Researcher: This site on a Pseudomonadota Fe-S oxidoreductase mixes a glutamine-rich helical stretch with a tail of aromatic and acidic residues. How does a nanobody satisfy polar groups and cover greasy ones in the same patch?

The target: MTTLTQLQAEIDARVDSIRAENPDWLCRRGCDGCCHRLAEIPQLTAAEWALLQQGLATLPQALLQNIGRNIAALETQHSRPIVCPLLDQTTGACRVYSYRPIACRTYGFYVQRDKGLYCNDIESQVDSGALNDVVWGNQDAIDQRLKCTGESRELTAWFSGWFEME

The starting nanobody: QVQLVESGGALVQPGGSLRLSCAASGFKVKKYLSRWYRQAPGKEREWVAGMFGKPEVPSYEDSVKGRFTISRDDARNTVYLQMNSLKPEDTAVYYCNVFKMNEYWGQGTQVTVSS

Computed backbone of the complex, before any changes:
């Protein structure tokens, strides 16, 4: 059985390799483009939710309250794309960066079948032939292993279950 | 009414151990994010450890990881901080904190690590 820690280490190694060979890589800390344009509410396995909770536990009251309000608003939002409820829109930083789900770690560096999981800016570079020598990660392999880390639920469902404990 | 009462702070030599307790009344701690903070003289209050109620997920500030353990006894409605391998830099007033919709603080308990 693959642990979440093992998956993270493998993803980090891929990301580091790509960045080492491409010093001006577009997907870097401080870029929040994908966090503003999520296609759907993020889904997390039980292990990913447990890790996220470790990050949430470190946050001051004001940030936790803001996240709670964002989650509540998201539960009634039908329009897409959505803004990630964990994004600090002022700084562009993820409030729980070190505790991010796997999808947030692979985005910008992985492909699934013949489709790149990256932003339009990277897609334009790929289309121009500028990134032909990049060794992309395999998202299907990651997804199969991630399923072994527990039941998957939407982020909003995980938050609701936490508030409904008796 | 809601109250948090810390206890267990003491003077201890470096390398020693202490267990802090945070007894809660007026609510069930298992429904809250439980945290320990500390404030050393002349410094800002800093987060030390936290634990969600379900699943029970502990997390720790890097400087205490491996030495401190947060735990909870739901029957006694009490949160604990087991502190091992104490160092002089752990000297501080330790505060219990709980959060869900509102935030509640205890009054603090003094821990002094001195040779």
């Amino acid at each position: 059985m693959t642990t979440l820690t093992q998956l993270q280490a493998e993803i980090d190694a891929r990301v580091d390799s790509i960045r080492a060979e491409n010093p001006d890589w577009l997907c870097r800390r401080g870029c929040d483009g994908c966090c503003h344009r999520l296609a759907e509410i993020p889904q997390l396995t039980a292990a990913e939710w447990a890790l996220l909770q470790q990050g949430l536990a470190t946050l001051p009251q004001a940030l936790l309250q803001n996240i709670g309000r964002n989650i509540a608003a998201l539960e009634t939002q039908h329009s897409r794309p959505i803004v990630c409820p964990l994004l600090d829109q002022t700084t562009g930083a993820c409030r729980v960066y070190s505790y991010r789900p796997i999808a947030c770690r692979t985005y910008g560096f992985y492909v699934q079948r013949d489709k790149g999981l990256y932003c339009n800016d990277i897609e334009s570079q790929v289309d121009s032939g500028a990134l032909n020598d990049v060794v992309w990660g395999n998202q299907d392999a990651i997804d199969q292993r991630l399923k072994c880390t527990g039941e998957s639920r939407e982020l909003t469902a995980w938050f609701s279950g936490w508030f409904e404990m008796e | 009414q809601v109250q948090l009462v810390e206890s267990g702070g003491a003077l201890v030599q470096p390398g020693g151990s202490l267990r802090l307790s945070c007894a809660a009344s007026g609510f069930k701690v298992k429904k809250y994010l439980s945290r320990w903070y500390r404030q050393a003289p002349g410094k800002e209050r800093e987060w030390v450890a936290g634990m969600f109620g379900k699943p029970e997920v502990p997390s720790y500030e890097d400087s205490v990881k491996g030495r401190f353990t947060i735990s909870r006894d739901d029957a006694r409605n009490t949160v604990y901080l087991q502190m091992n391998s104490l160092k002089p830099e752990d000297t501080a007033v330790y505060y219990c904190n709980v959060f869900k919709m509102n935030e509640y603080w205890g009054q603090g308990t003094q821990v002094t690590v001195s040779s």

Modeller: The structures and outcomes here are computed, with each predicted complex judged at its interface, and none is measured. Numbering is sequential along each chain, not an antibody scheme. Every mutant is one binder substitution, made on the best design so far and compared with it.

Researcher: The binder's Phe99, in CDR3, rests against the target's Gln61, Leu64 and Gln65. What does Phe99Leu do?

Modeller: It ranks about level, so Phe99 stays. Leucine keeps only the Gln61 contact, yet a smaller hydrophobic side chain apparently suffices.

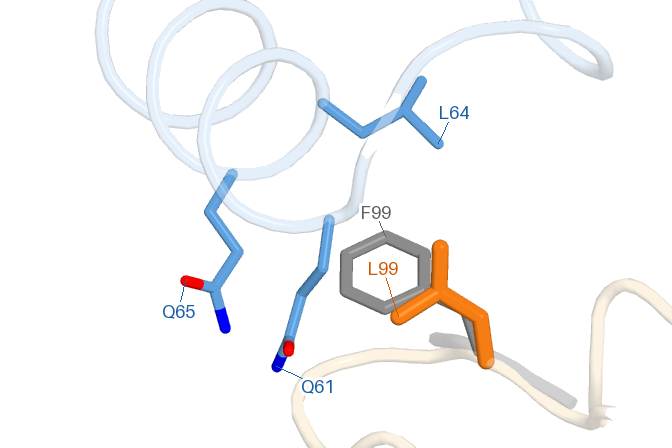
Phe99Leu beside Gln61, Leu64 and Gln65, with the old side chain gray, the new one orange and target residues blue. These views use one predicted model apiece and draw its polar contacts as dashes; a bond that most other predictions lack is treated as absent in the text.

Researcher: Met101, also in CDR3, only grazes the target's Gln65 and Phe163. What about Met101Arg?

Modeller: This mutant ranks higher and becomes the best design so far. The backbone of Arg101 hydrogen-bonds to Gln65, and that of the binder's Glu103 to Gln61. Since both bonds use the main chain, arginine may help by settling the loop against the helix.

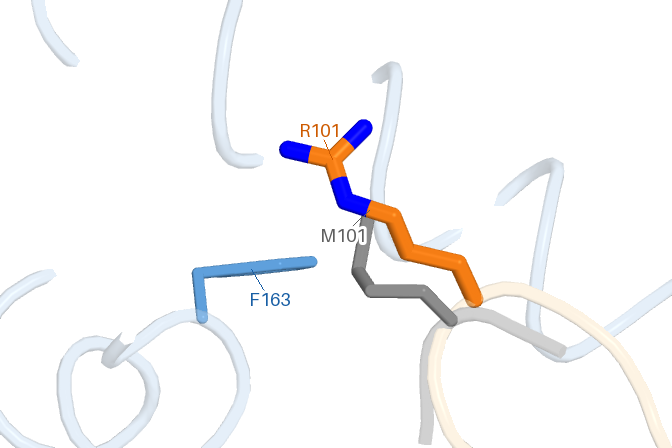
Met101Arg with the target's Phe163.

Researcher: In CDR2, Pro58 brushes the target's Gln54. How does Pro58Asn fare?

Modeller: It comes out far behind in the prediction, with no reliable placement on the target. So faint a contact cannot explain that; proline's rigid ring may hold the binder's shape.

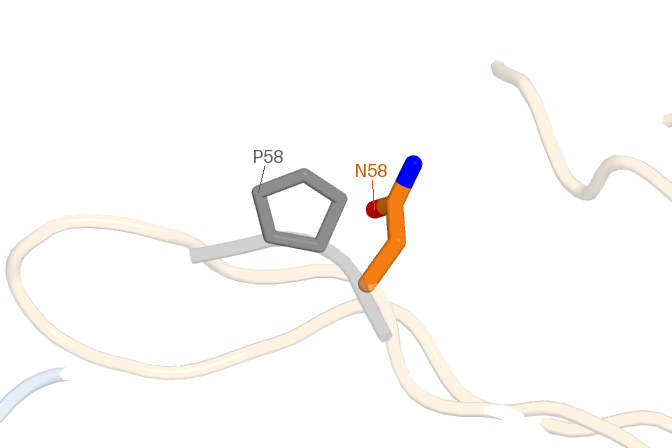
Pro58Asn, with no target residue near enough to draw.

Researcher: Lys100 in CDR3 lies against the target's Glu166. And Lys100Arg?

Modeller: It ranks lower, so lysine stays. Arginine merely skims target residues Gly161 through Glu164 and loses Glu166. The charge is unchanged, which suggests that its broad, flat tip fits less well.

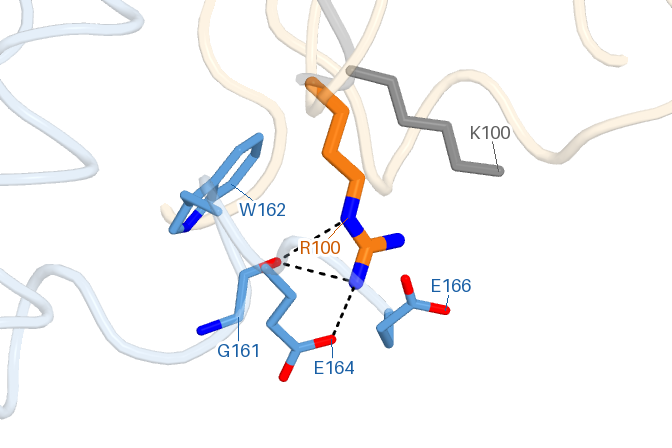
Lys100Arg with the target's Gly161, Trp162, Glu164 and Glu166.

Researcher: Pro55 in CDR2 has a faint contact with the target's Gln53. What happens with Pro55Arg?

Modeller: The mutant ranks far lower, and its position on the target is uncertain. Trading proline for a long, charged residue could loosen the turn or crowd the helix.

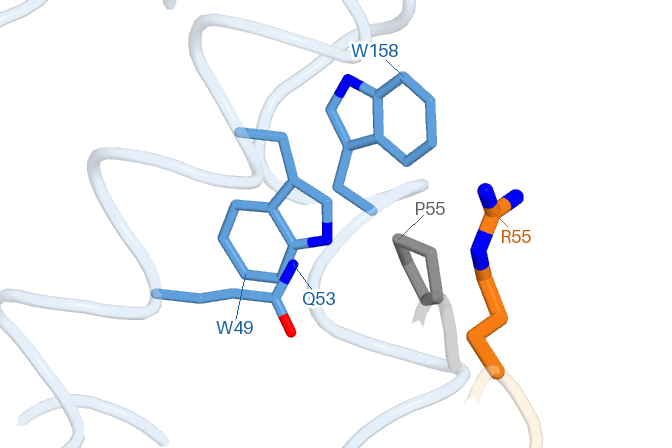
Pro55Arg near the target's Trp49, Gln53 and Trp158.

Researcher: Ser59 in CDR2 sits against the target's Gln54. How does Ser59His compare?

Modeller: The prediction puts it far behind and yields no dependable complex. An imidazole ring probably needs more room than the helix leaves here.

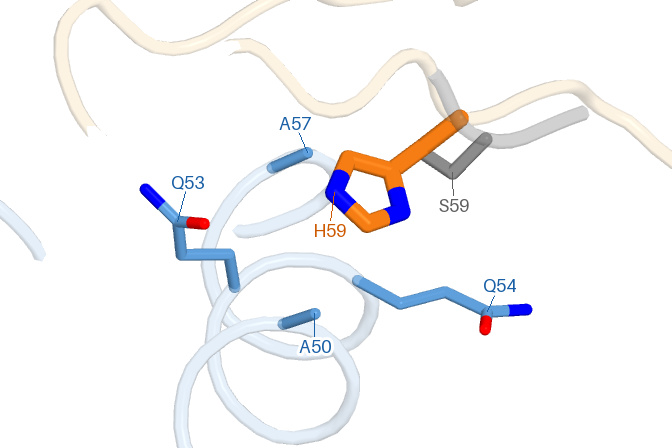
Ser59His with the target's Ala50, Gln53, Gln54 and Ala57.

Researcher: Arg35 in CDR1 hydrogen-bonds to the target backbone at Ala57 and Leu59. What of Arg35His?

Modeller: It ranks much lower, without a trustworthy pose. Arginine can donate several hydrogen bonds to exposed carbonyls where a helix ends, and histidine is likely too short to replace it.

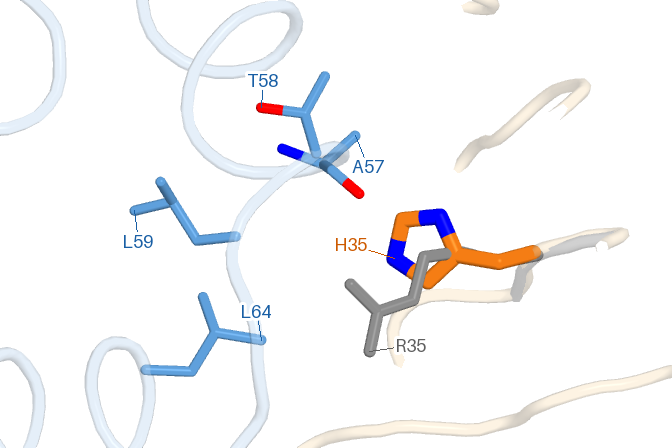
Arg35His with the target's Ala57, Thr58, Leu59 and Leu64.

Researcher: Back to Phe99, still against the target's Gln61, Leu64 and Gln65. What does Phe99Gly give?

Modeller: A mutant that comes out far behind and has no convincing pose. Given that leucine is tolerated, this position seems to need hydrophobic bulk, while glycine leaves a gap and a floppier loop.

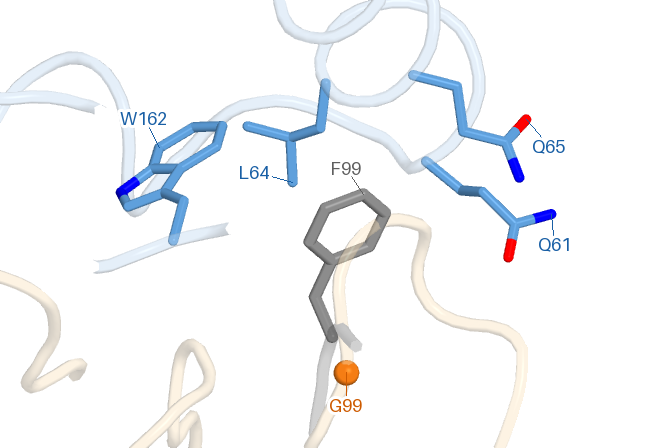
Phe99Gly with the target's Gln61, Leu64, Gln65 and Trp162.

Researcher: Asn102 in CDR3 lightly touches the target's Gln61 and Gln65. Where does Asn102Thr land?

Modeller: Ahead in the prediction, so it is carried forward with Arg101. Thr102 hydrogen-bonds to Gln61, and the binder's Lys100 gains contact with the target's Trp162. Threonine's hydroxyl may be better placed for the glutamine than asparagine's amide is.

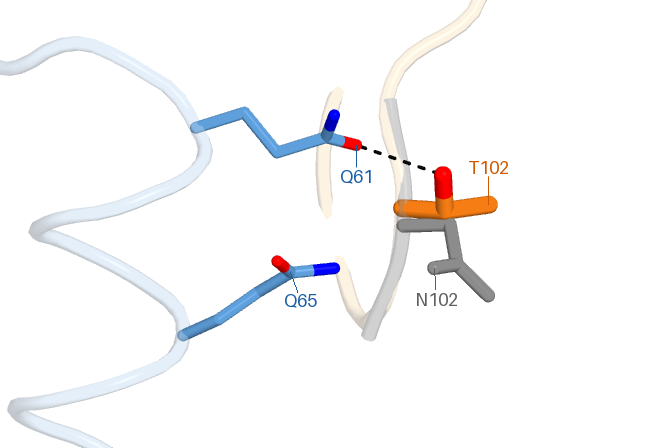
Asn102Thr with the target's Gln61 and Gln65.

Researcher: Val29 in CDR1 has no consistent contact with the target. What does Val29Ser change?

Modeller: It ranks higher and joins the best design so far. The backbone of Ser29 hydrogen-bonds to the target's Glu166, against which the binder's Lys28 now rests. The binder's Lys31 bonds to the Ser160 backbone and meets Gly161, giving up Met165, while its Leu33 and Lys100 lose the target's Trp162. Serine seems to let CDR1 rearrange along the tail.

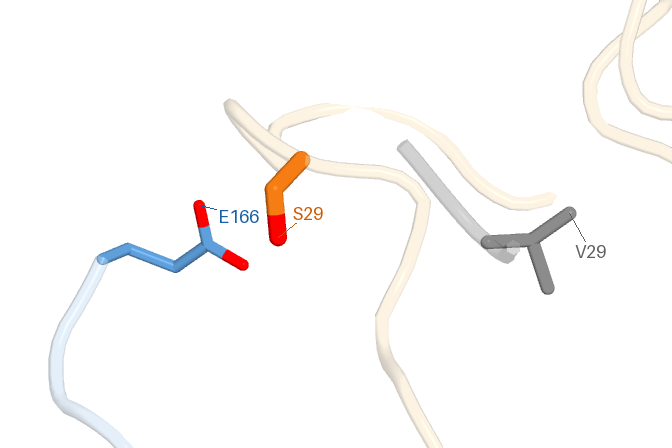
Val29Ser with the target's Glu166.

Researcher: Val57 in CDR2 leans on the target's Ala50. How about Val57Ser?

Modeller: The ranking hardly moves, and valine stays. Serine touches Ala50 and Gln53 and hydrogen-bonds to the Ala50 backbone, while the binder's Ser59 bonds to the target's Gln54 backbone. The new bonds may only repay the cost of shedding water.

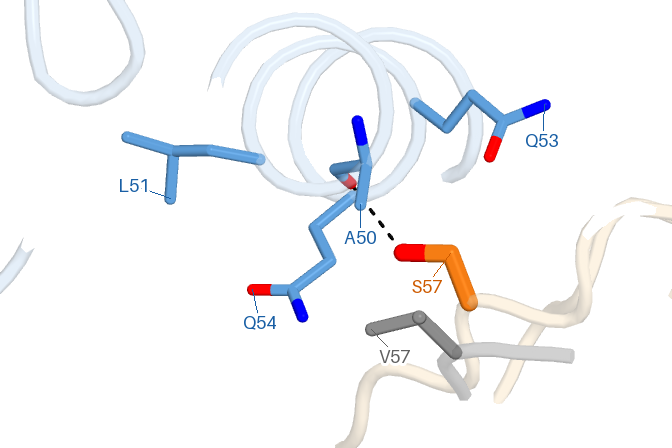
Val57Ser with the target's Ala50, Leu51, Gln53 and Gln54.

Researcher: Tyr32 in CDR1 just reaches the target's Trp162. What comes of Tyr32Trp?

Modeller: Essentially a tie, so it is not kept. The larger ring still only grazes Trp162, and the binder's Thr102 loses its bond to the target's Gln61. The added surface apparently goes unused.

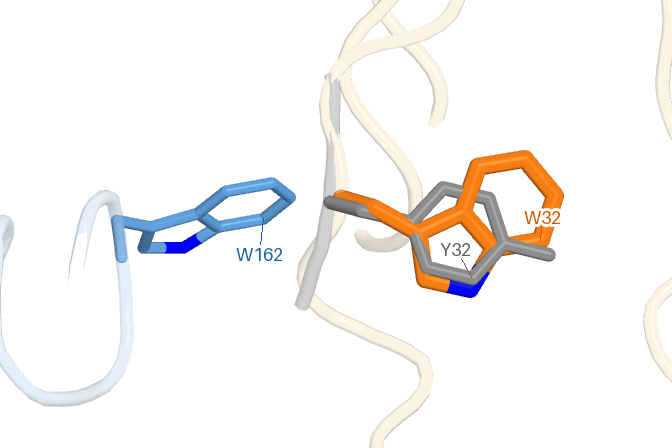
Tyr32Trp with the target's Trp162.

Researcher: Lys28 in CDR1 contacts the target's Glu166 and hydrogen-bonds to it through its own backbone. And Lys28Val?

Modeller: It ranks about the same, and lysine remains. Valine makes no lasting contact, while the binder's Arg101 picks up the target's Glu164. Either that compensates, or Lys28 contributes little.

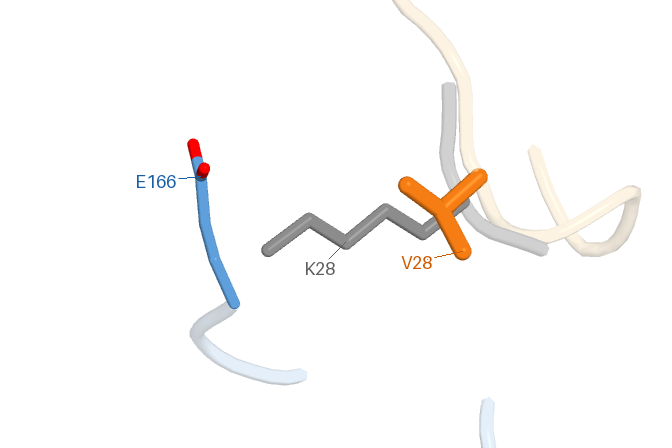
Lys28Val with the target's Glu166.

Researcher: Returning to Val57 and its contact with the target's Ala50, what does Val57Thr do?

Modeller: The prediction leaves it level, so it is set aside. Threonine meets Ala50 and Gln53, and the binder's Arg101 gains the target's Glu164. This position appears to accept small side chains, polar or not.

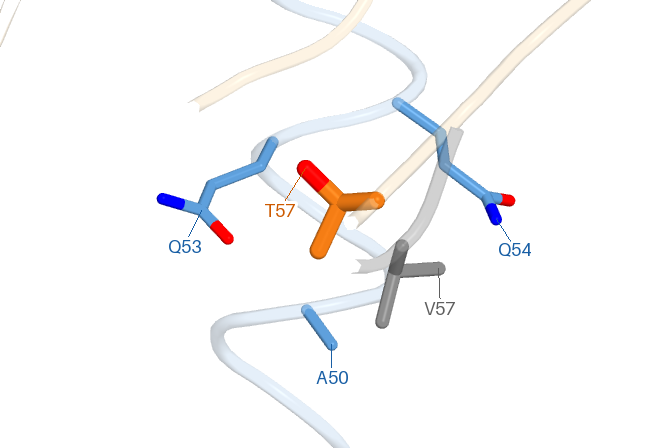
Val57Thr with the target's Ala50, Gln53 and Gln54.

Researcher: Ser29 has its backbone bond to the target's Glu166. How does Ser29Arg fare?

Modeller: It comes out behind. Arginine only brushes Met165 and Glu166, the binder's Lys28 stops packing against Glu166, and its Lys31 loses the target's Ser160 and Gly161. The favorable charge evidently does not make up for a changed loop arrangement.

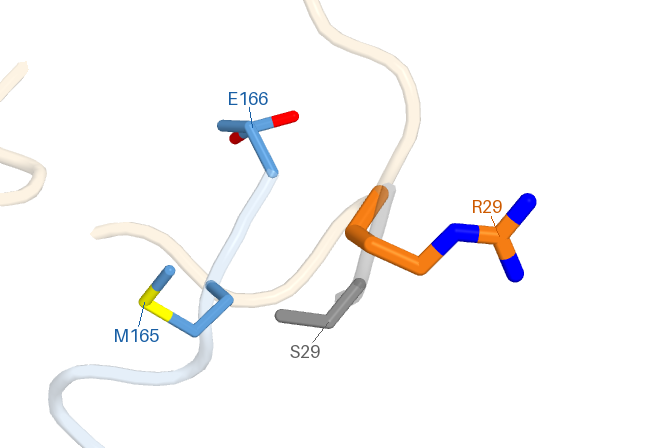
Ser29Arg with the target's Met165 and Glu166.

Researcher: Leu33 in CDR1 sits on the target's Ala57. What about Leu33Tyr?

Modeller: It ranks far lower, and no pose is credible. Alanine's short side chain brings the helix close, probably too close for a phenol ring.

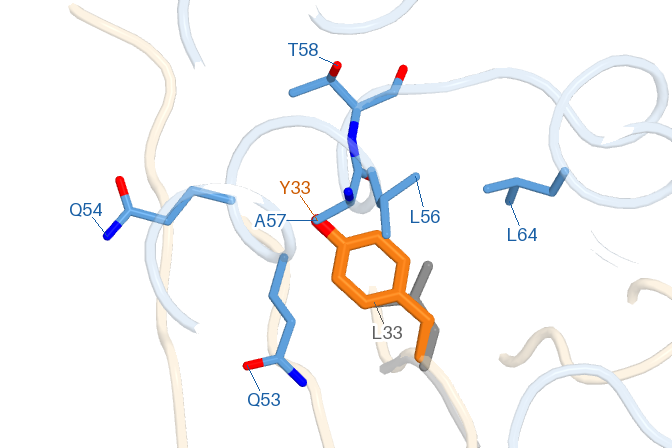
Leu33Tyr with the target's Gln53, Gln54, Leu56, Ala57, Thr58 and Leu64.

Researcher: And Leu33Phe, at that same contact with the target's Ala57?

Modeller: This too falls far behind, with no secure placement. Phenylalanine lacks tyrosine's hydroxyl, so the ring's size or shape is the likely trouble in both.

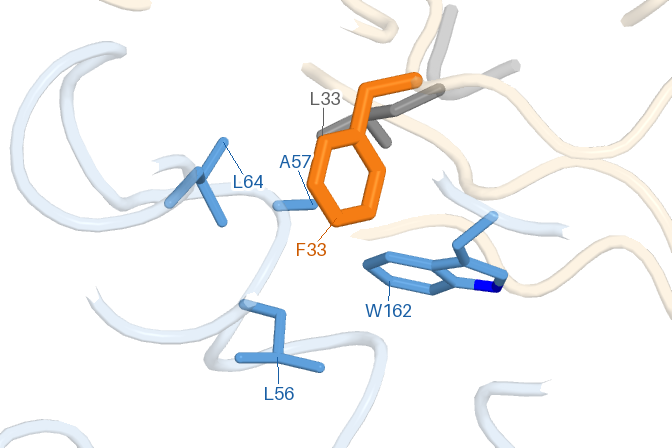
Leu33Phe with the target's Leu56, Ala57, Leu64 and Trp162.

Researcher: What does Ser29Ala do, starting again from serine's backbone bond to the target's Glu166?

Modeller: It ranks far lower. Alanine has no stable contact, and the binder's Lys28 and Lys31 lose the same contacts as with Ser29Arg, although its Pro55 gains the target's Trp49. Serine beats valine, arginine and alanine, so smallness alone is not enough. Its hydroxyl may stabilize the loop's shape, though the contacts do not show how.

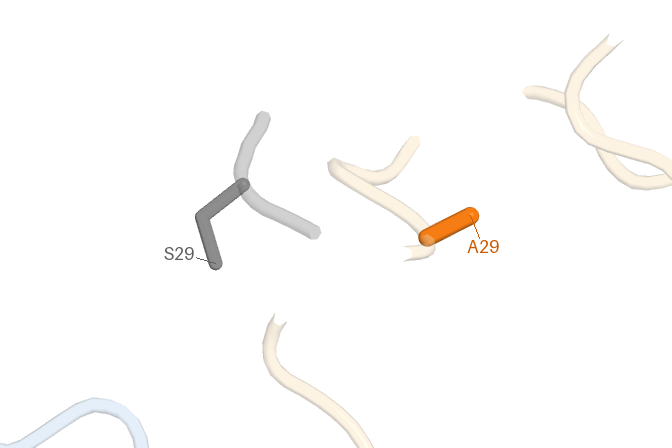
Ser29Ala, with no target residue near enough to draw.

Researcher: Which design is best overall?

Modeller: The one carrying Val29Ser, Met101Arg and Asn102Thr. It ranks far higher than the start and its interface is predicted with confidence, though real binding is unknown.

Its sequence: QVQLVESGGALVQPGGSLRLSCAASGFKSKKYLSRWYRQAPGKEREWVAGMFGKPEVPSYEDSVKGRFTISRDDARNTVYLQMNSLKPEDTAVYYCNVFKRTEYWGQGTQVTVSS

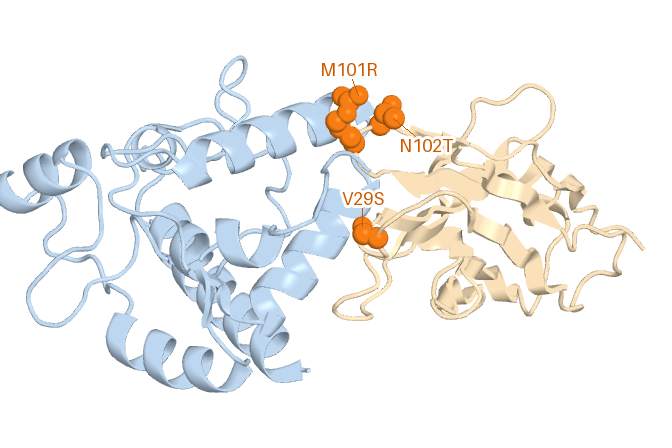
The final complex, with the target pale blue, the binder pale orange and side chains that differ from the start as orange spheres.

Researcher: What does this target want from a binder?

Modeller: Around the target's Ala57, the predictions favor a close fit: the binder's Leu33 against the helix, Arg35 reaching backbone carbonyls, and a small residue at 59. The binder's Trp47 also grips this helix and Phe52 bridges helix and tail, though neither is varied.

Near the target's Gln61, Leu64 and Gln65, they favor phenylalanine or leucine at binder position 99, with Arg101 and Thr102 supporting hydrogen bonds to the glutamines. Along the tail from Ser160 to Glu166, they favor the binder's Lys100, plus Ser29 with its backbone presented to the glutamate. Binder positions 28, 32 and 57 tolerate the substitutions tried, without gain.

The predictions argue against aromatic rings at binder position 33, histidine at 35 or 59, glycine at 99, and giving up Ser29, Pro55 or Pro58. Nor do they reward arginine simply for being near the acidic tail, as positions 29 and 100 show.